# An antibody Fv against a Bosea HdeA/HdeB family protein

The binder covers a mostly helical surface, with an adjoining loop, on an HdeA/HdeB family protein from an unclassified Bosea. Every structure and binding outcome here is a computed prediction, with no measured affinity behind it.

Target sequence: MPSSADRRSLPLAFAFLAALSASDLSPVAAQPAPSKRNWADEKCVRYGRGWSEALKRFGQAGLGPQFLARHDAFLASGCSGAHDVCARSAEELKMANIMVIVAMNAGMASTFPPFACPK

Starting Fv: VH: EVQLQQSGAELVRAGSSVKMSCKASGYTGDIYHINWVKQRPGQGLEWIGYISIKEGYTKYNEKFKGKTTLTVDKSSSTAYMQLRSLTSEDSAVYFCARLVAPFFDYNFAYWGQGTTLTVSS VL: DIQMTQTTSSLSASLGDRVTISCRASQDVLNLLNWYQQKPDGTVSLLIYYANNLQSGVPSRFSGSGSGTDYSLTISNLEQEDIATYFCQQAISLTLTFGGGTKLEIK

Co-folded model of the target and the binder:
């Protein structure tokens, strides 16, 4: 059986690295860090986070499989895919409106979200 | 802390134009749009429109489309509102604000202190 | 446009009272409804977002409730600093609209 000493040697190396990274880096909410992504990519990251949070808060009840699949495809395209996520049910319309507001609050145009129905 | 600082009170003649400012202080990429709201003396609040600081995209309340122009200086994070063809109906306090953002940790509602516009005849 | 109606434009109450301010929307706003306080000096601040979520730093005596077209703001233990005008605002439409306001005074 491997002894506890072998595990302690490995955690000690992690503790040393963690102690160096954590000891004087208390939450610095005011520390500015320039974005490494261009704005187009950053929009999609923020929009995707908002989508994930909206699903957690409101659930998926009433959101049809095609609605969810087309929205997933938009996100997978880096938010540059077709605007063809068609909201028809009451819950889909609610989610679409929420996501437009989320996008605007994150600095995007109200037309960034992919909600549109084919004629 | 992010703050919205508005330009000072204006006294202008009817028929002229005015341009007021709203500067976001305390840099972050967290303030990406500014809404503008009108309040006449003793009256409620009317939404004028918004502008995206980052992109300059605008959306106007139809009531205000012929009256207002929203612009932005992206390098200074300053939004501007120009009102033209001023009448006494334009005398009001004008607020800039970031109104609602509950999903992101850094999204808070912030209101500027307001800019009082008085239009003289 | 979604019309927001606050039928009570002015309300008087005593310190310590429980006060309820009503807001009605012309159509379902799906709980995307906010409440703002405007102090007598003109300062505006957010109290409640999405019908019933208390904004950080707002005293717990404030609460929001309602659904569909009918919403309420409640102050459970009225204090002198609560003298203000209270506005509801719908956030479901891109054309944002406010209620006419309810001015709260202390007897």
């Amino acid at each position: 059986m491997p002894s506890s000493a072998d595990r302690r040697s490995l955690p000690l190396a992690f503790a040393f690295l963690a102690a160096l990274s954590a000891s004087d880096l208390s939450p610095v909410a005011a520390q500015p860090a320039p974005s490494k992504r261009n704005w187009a990519d950053e929009k999609c990251v923020r929009y995707g986070r908002g989508w994930s949070e909206a699903l957690k808060r409101f659930g998926q009840a009433g959101l049809g499989p095609q609605f969810l699949a087309r929205h997933d495809a938009f996100l997978a395209s880096g938010c540059s895919g077709a605007h063809d996520v068609c909201a028809r049910s009451a819950e889909e319309l609610k989610m679409a409106n929420i996501m437009v507001i989320v996008a605007m609050n994150a600095g995007m145009a109200s037309t960034f979200p992919p909600f549109a129905c084919p004629k | 802390e992010v703050q919205l600082q508005q330009s000072g009170a204006e006294l202008v003649r009817a028929g002229s134009s005015v341009k007021m400012s709203c500067k976001a202080s305390g840099y972050t990429g967290d303030i990406y749009h500014i809404n503008w709201v009108k309040q006449r003396p003793g009256q409620g609040l009317e939404w004028i429109g918004y502008i995206s600081i980052k992109e300059g995209y605008t959306k106007y309340n139809e009531k205000f489309k012929g009256k207002t122009t929203l612009t932005v200086d992206k390098s200074s994070s300053t939004a501007y509102m120009q009102l033209r063809s001023l009448t006494s109906e334009d005398s009001a306090v004008y607020f800039c604000a970031r109104l609602v953002a509950p999903f992101f940790d850094y999204n808070f509602a912030y209101w500027g202190q307001g800019t009082t516009l008085t239009v003289s005849s | 446009d979604i019309q927001m109606t606050q039928t009570t434009s002015s309300l008087s109450a005593s310190l310590g009272d429980r006060v309820t301010i009503s807001c009605r929307a012309s159509q379902d706003v799906l709980n995307l409804l906010n409440w703002y306080q405007q102090k007598p000096d003109g300062t505006v601040s957010l109290l409640i977002y999405y019908a019933n979520n208390l904004q950080s730093g707002v005293p717990s005596r404030f609460s929001g409730s309602g659904s569909g077209t009918d919403y309420s703001l409640t102050i459970s233990n009225l204090e002198q600093e609560d003298i203000a005008t209270y506005f509801c605002q719908q956030a479901i439409s891109l054309t944002l609209t406010f209620g006419g306001g309810t001015k709260l005074e202390i007897k």

Binder residues carry HC (heavy chain) or LC (light chain), numbered sequentially along each chain; unprefixed residues are the target's. Each variant is built on, and compared with, the working design, the best so far.

## Serine in place of HC His33

Problem: In CDR-H1, HC His33 hydrogen-bonds to the Met104 backbone and rests against Asn105. How would binding shift with serine here?

Solution: It would probably strengthen greatly, and this becomes the working design. Serine bonds to the backbones of both Met104 and Gly107, while HC Tyr57 gains a bond to Ser110. A small hydroxyl side chain may fit this helix end better than a ring.

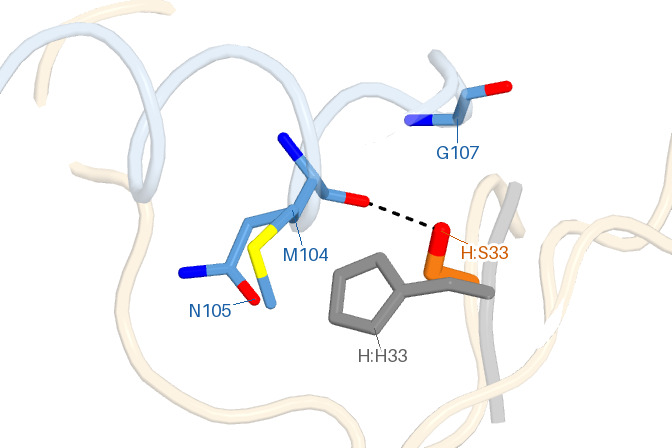
Serine in place of HC His33 near Met104, Asn105 and Gly107, with the old side chain gray, the new one orange and target residues blue. The close-ups each come from a single predicted structure, whose polar contacts are dashed; the discussion ignores those that don't recur across predictions.

## Isoleucine in place of HC Asn35, glutamate in place of LC Asp28

Problem: HC Asn35 grazes Asn105, and LC Asp28 grazes Lys94. Should we prioritize this variant?

Solution: No, predicted binding falls. Neither new residue keeps a steady contact. Isoleucine removes a polar group near Asn105, which may matter, but either substitution could be responsible.

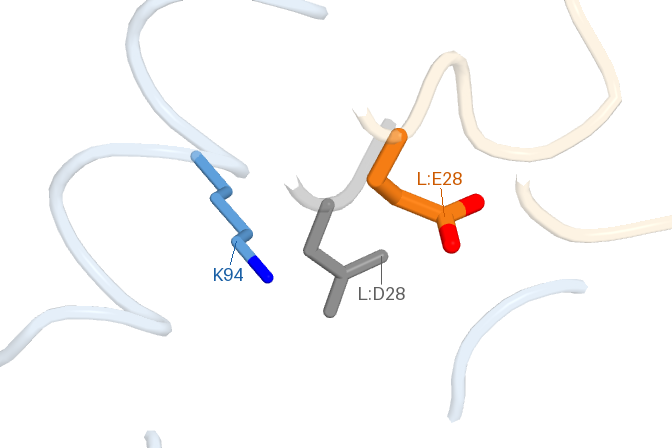
Glutamate in place of LC Asp28, with Lys94.

## Threonine in place of HC Tyr57, glutamate in place of HC Phe103

Problem: HC Tyr57 lies against Ala109 and Ser110, hydrogen-bonding to the latter. HC Phe103, in CDR-H3, covers Gly50, Glu53, Ala54, Arg57 and Val102. Would this pair improve the working design?

Solution: No, it is predicted to be a lateral change, and is dropped. The binder repositions, with threonine touching only Ala109 and glutamate only Arg57. New contacts elsewhere, including HC Tyr32 bonding to Arg46, may offset the losses.

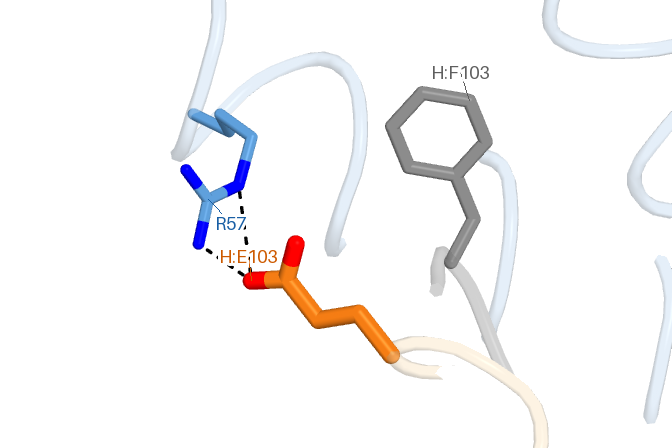
Glutamate in place of HC Phe103 near Arg57, with the old binder overlaid on the new pose.

## Leucine in place of HC Pro102

Problem: HC Pro102, in CDR-H3, has no steady target contact. Is the leucine variant a worse binder?

Solution: Yes, it is predicted to bind worse. Leucine only brushes Ile98, and HC Tyr57 loses Ser110. Proline's restricted backbone may help shape the loop.

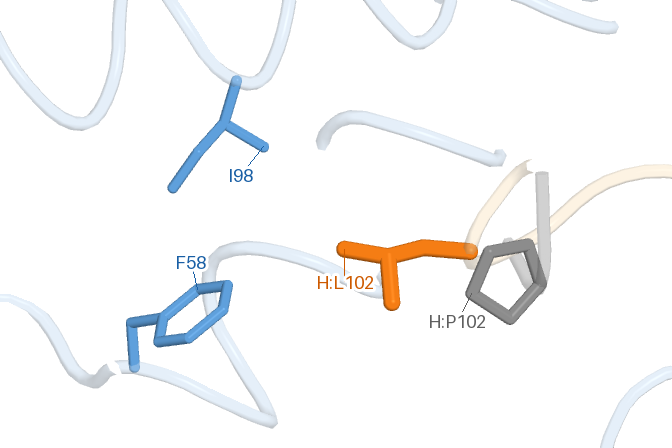
Leucine in place of HC Pro102, with Phe58 and Ile98.

## Aspartate in place of HC Glu55, arginine in place of LC Asn53

Problem: HC Glu55 rests on and hydrogen-bonds to Trp39, and forms a salt bridge with Lys43. LC Asn53 skims Arg57. What does this pair do to affinity?

Solution: It lowers predicted affinity. Aspartate preserves glutamate's contacts, but the new arginine sits near Arg57, and the binder shifts, parting HC Phe103 from that residue. Charge repulsion is a plausible cause, though it is not tested alone.

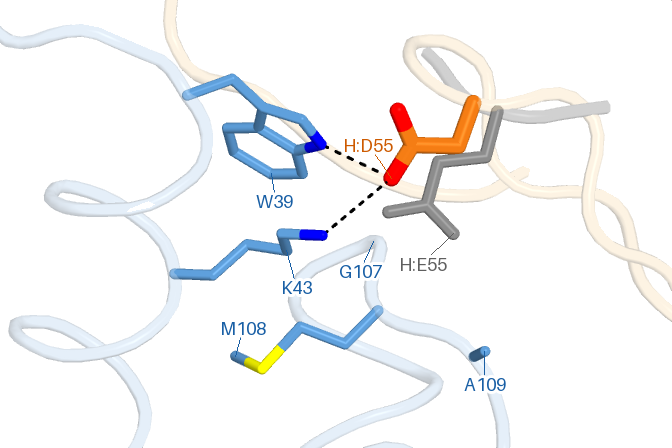
Aspartate in place of HC Glu55, with Trp39 and Lys43.

## Asparagine in place of HC Tyr57, glutamine in place of LC Tyr50

Problem: HC Tyr57 contacts Ala109 and Ser110, while LC Tyr50 lightly touches Arg57. Briefly, what happens to binding?

Solution: The pair is predicted to impair it. The pose changes, asparagine keeps only Ala109, and glutamine still just reaches Arg57. Losing two rings may cost packing, but the earlier neutral variant also lacked HC Tyr57.

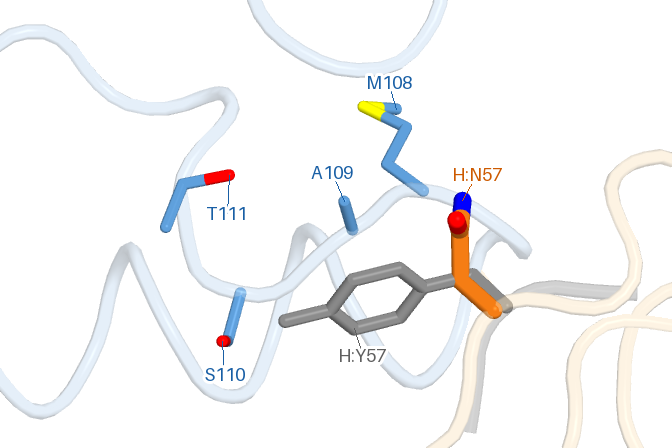
Asparagine in place of HC Tyr57, with Ala109 and Ser110.

## Lysine in place of HC Ile31, valine in place of LC Ile92

Problem: HC Ile31 makes no lasting contact; LC Ile92 brushes Asn97, Ile98 and Ile101. How would binding shift?

Solution: It would probably strengthen, so both substitutions are carried forward. Lysine lies against Trp39 and its backbone bonds to Arg46, although its charge approaches Lys36. Valine keeps the same light contacts. Either could account for the gain.

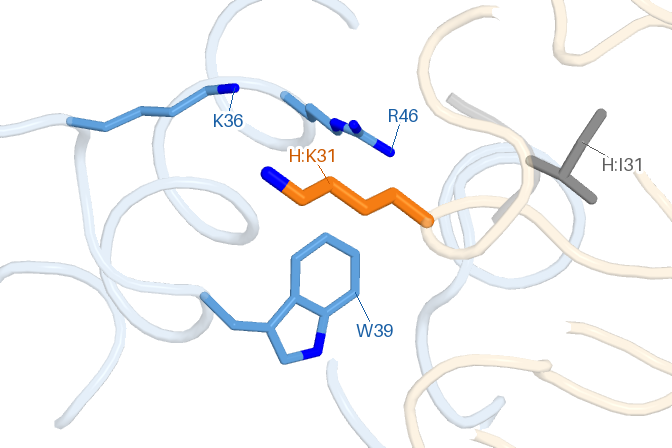
Lysine in place of HC Ile31 near Lys36, Trp39 and Arg46, with the old binder overlaid on the new pose.

## Threonine in place of HC Ser52, arginine in place of HC Lys54

Problem: In CDR-H2, HC Ser52 bonds to the Gly107 backbone and HC Lys54 leans on Trp39. Does this variant deserve priority?

Solution: Yes, predicted binding rises, and both join the working design. Threonine nestles against Gly107 and Met108, and HC Ser33 regains a Gly107 bond lost in the previous step. Arginine stays on Trp39. Threonine's extra methyl or arginine's flat, charged tip may improve the fit.

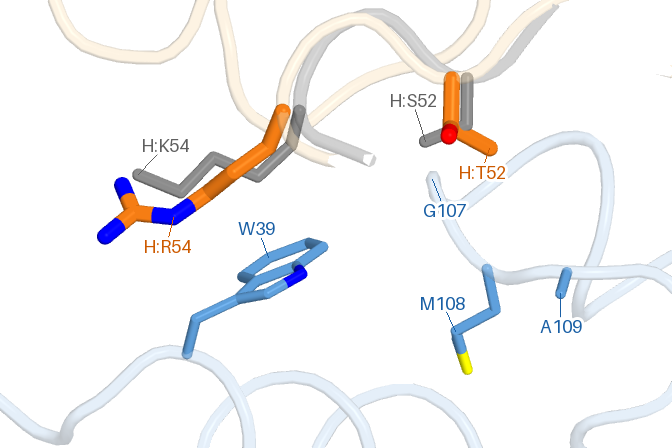
Threonine in place of HC Ser52 and arginine in place of HC Lys54, with Trp39, Gly107 and Met108.

## Isoleucine in place of HC Lys31, tyrosine in place of LC Leu30

Problem: HC Lys31 contacts Trp39 and Arg46; LC Leu30 sits against Phe58 and Lys94. Would swapping in this variant be an improvement?

Solution: No, the prediction is a sideways move, so the working design stays. Isoleucine has no steady contact, and tyrosine touches only Lys94. A new salt bridge from HC Asp30 to Arg46 may compensate.

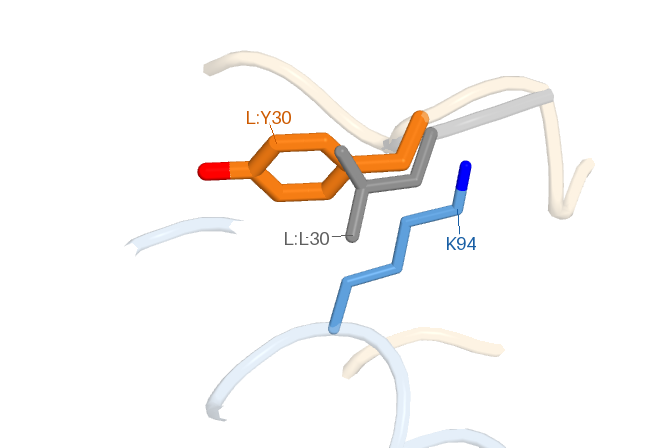
Tyrosine in place of LC Leu30 near Lys94, with the old binder overlaid on the new pose.

## Tyrosine in place of LC Leu30

Problem: Now only LC Leu30, against Phe58 and Lys94, changes. Does the binder get worse?

Solution: No, it is predicted to bind about the same, and leucine stays. Tyrosine keeps both contacts. With this substitution neutral alone, the previous result suggests that HC Lys31 is dispensable too.

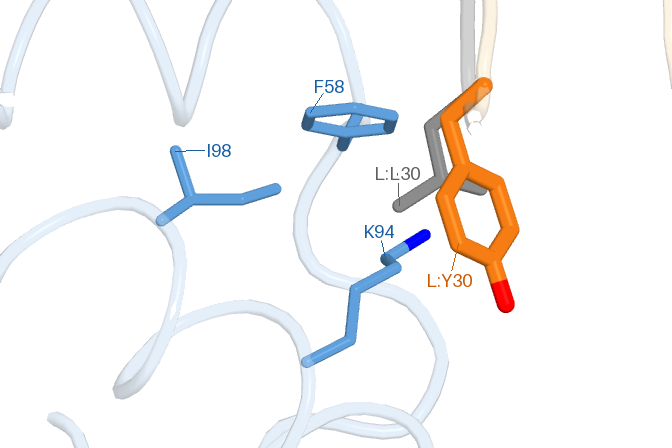
Tyrosine in place of LC Leu30, with Phe58, Lys94 and Ile98.

## Threonine in place of HC Tyr57, tyrosine in place of HC Phe104

Problem: HC Tyr57 contacts Ala109 and Ser110; HC Phe104 lies along Arg46 and Arg49. What becomes of affinity?

Solution: It is predicted to drop. Threonine loses Ser110, and the new tyrosine loses Arg49. Since this threonine also appeared in a neutral variant, the added hydroxyl is a suspect, though the partners and backgrounds differ.

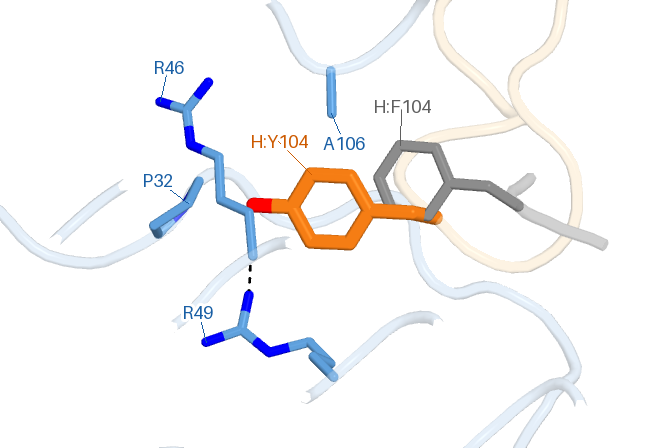
Tyrosine in place of HC Phe104, with Arg46, Arg49 and Ala106.

## Phenylalanine in place of LC Tyr50

Problem: LC Tyr50, in CDR-L2, now rests on Arg57. Briefly, phenylalanine and binding?

Solution: No effect is predicted, and tyrosine stays. The ring still meets Arg57, suggesting that the hydroxyl adds little.

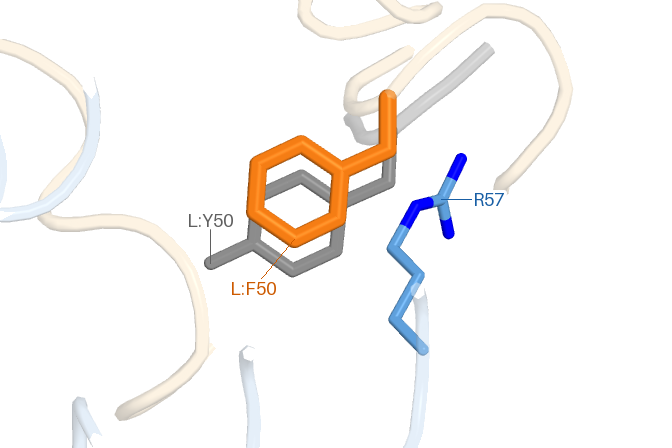
Phenylalanine in place of LC Tyr50, with Arg57.

## Arginine in place of both HC Tyr32 and HC Tyr106

Problem: HC Tyr32 lies against Arg46, while HC Tyr106 has no stable target contact. Which way would binding move?

Solution: It would likely weaken sharply. HC Arg32 touches Ala106 but brings positive charge beside Arg46, and contacts with Met104 and Asn105 disappear elsewhere. Repulsion probably contributes, though HC Arg106, still out of contact, could disturb CDR-H3.

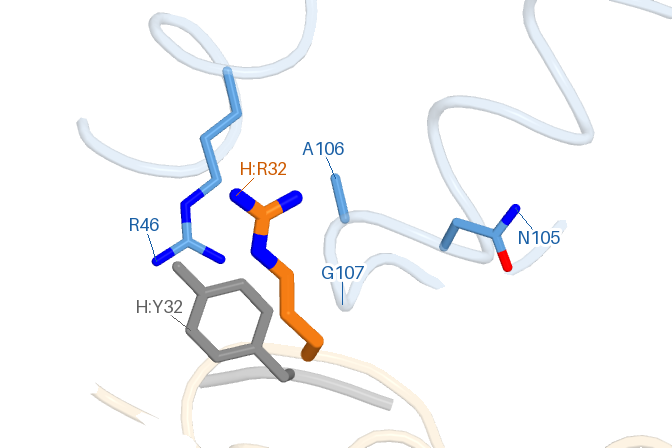
Arginine in place of HC Tyr32, with Arg46 and Ala106.

## Arginine in place of HC Glu55, phenylalanine in place of LC Val92

Problem: HC Glu55 engages Trp39 and Lys43; LC Val92 skims Asn97, Ile98 and Ile101. Should we prioritize this pair?

Solution: No, predicted binding falls steeply. Arginine loses Trp39 and replaces the Lys43 salt bridge with facing positive charges. Phenylalanine reaches Lys94 and bonds through its backbone to Asn97. Charge reversal is the likelier cause, but the bulkier ring may share the blame.

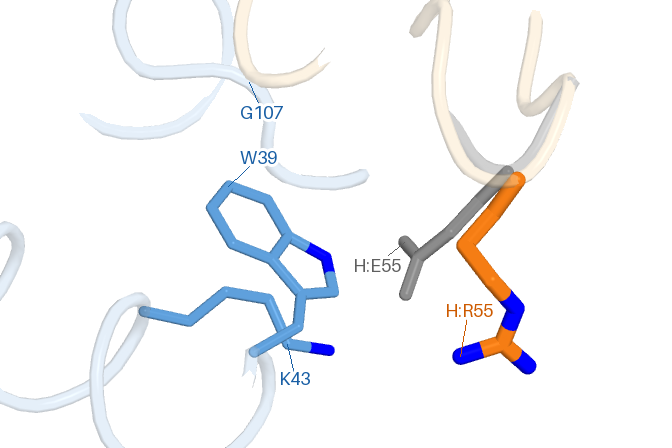
Arginine in place of HC Glu55, with Trp39 and Lys43.

## Isoleucine in place of HC Tyr50

Problem: HC Tyr50, in CDR-H2, presses on Met104 and bonds to the backbones of Met108 and Ser110. Would isoleucine improve the working design?

Solution: Yes, it is a predicted improvement, and is kept. Isoleucine retains Met104 but gives up both bonds. The binder resettles, with LC Gln27 and the LC Asp28 backbone bonding to Lys94, and LC Ser93 meeting Asn97. The smaller side chain may let the light chain seat better.

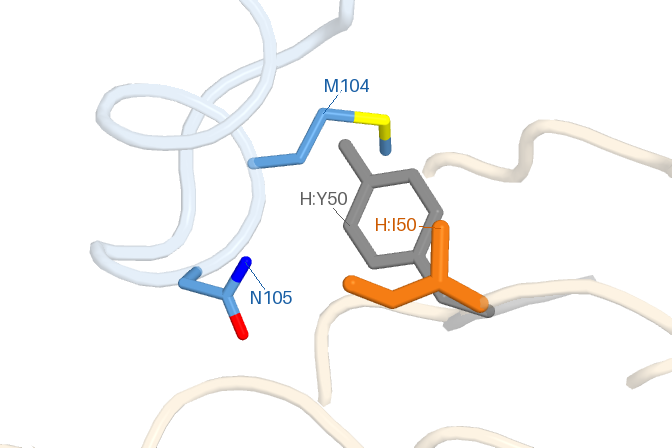
Isoleucine in place of HC Tyr50 near Met104 and Asn105, with the old binder overlaid on the new pose.

## What this target wants

That last variant is the best overall, predicted to bind far better than the start, with a confidently modelled interface. It carries HC Lys31, Ser33, Ile50, Thr52 and Arg54, plus LC Val92.

Final Fv: VH: EVQLQQSGAELVRAGSSVKMSCKASGYTGDKYSINWVKQRPGQGLEWIGIITIREGYTKYNEKFKGKTTLTVDKSSSTAYMQLRSLTSEDSAVYFCARLVAPFFDYNFAYWGQGTTLTVSS VL: DIQMTQTTSSLSASLGDRVTISCRASQDVLNLLNWYQQKPDGTVSLLIYYANNLQSGVPSRFSGSGSGTDYSLTISNLEQEDIATYFCQQAVSLTLTFGGGTKLEIK

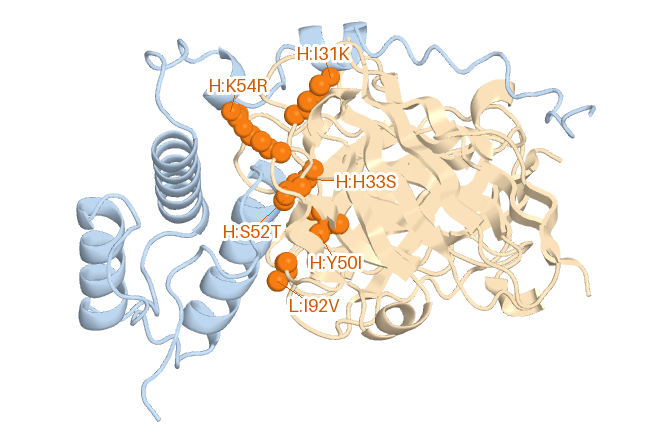
The final complex, with the target pale blue, the binder pale orange and side chains that differ from the start as orange spheres.

Around Met104, the predictions favor compact side chains: serine at HC 33 to bond with the backbone, and isoleucine at HC 50 for nonpolar contact. Each improves predicted binding alone. HC Thr52 against Gly107 and HC Arg54 against Trp39 are favored as a pair.

Near Lys43 and Arg46, the models favor keeping the acidic HC Glu55 and Asp30 and the aromatic HC Tyr32 and Phe104. HC Pro102 is best retained, while HC Phe103 covers the Ile98 and Val102 patch, although one variant tolerates its loss. The light chain supplies hydrogen bonds to Lys94, and accepts leucine or tyrosine at LC 30 and tyrosine or phenylalanine at LC 50.

Above all, the predictions argue against arginine facing Lys43, Arg46 or Arg57. Each such variant fares worse, though each also carries a second substitution.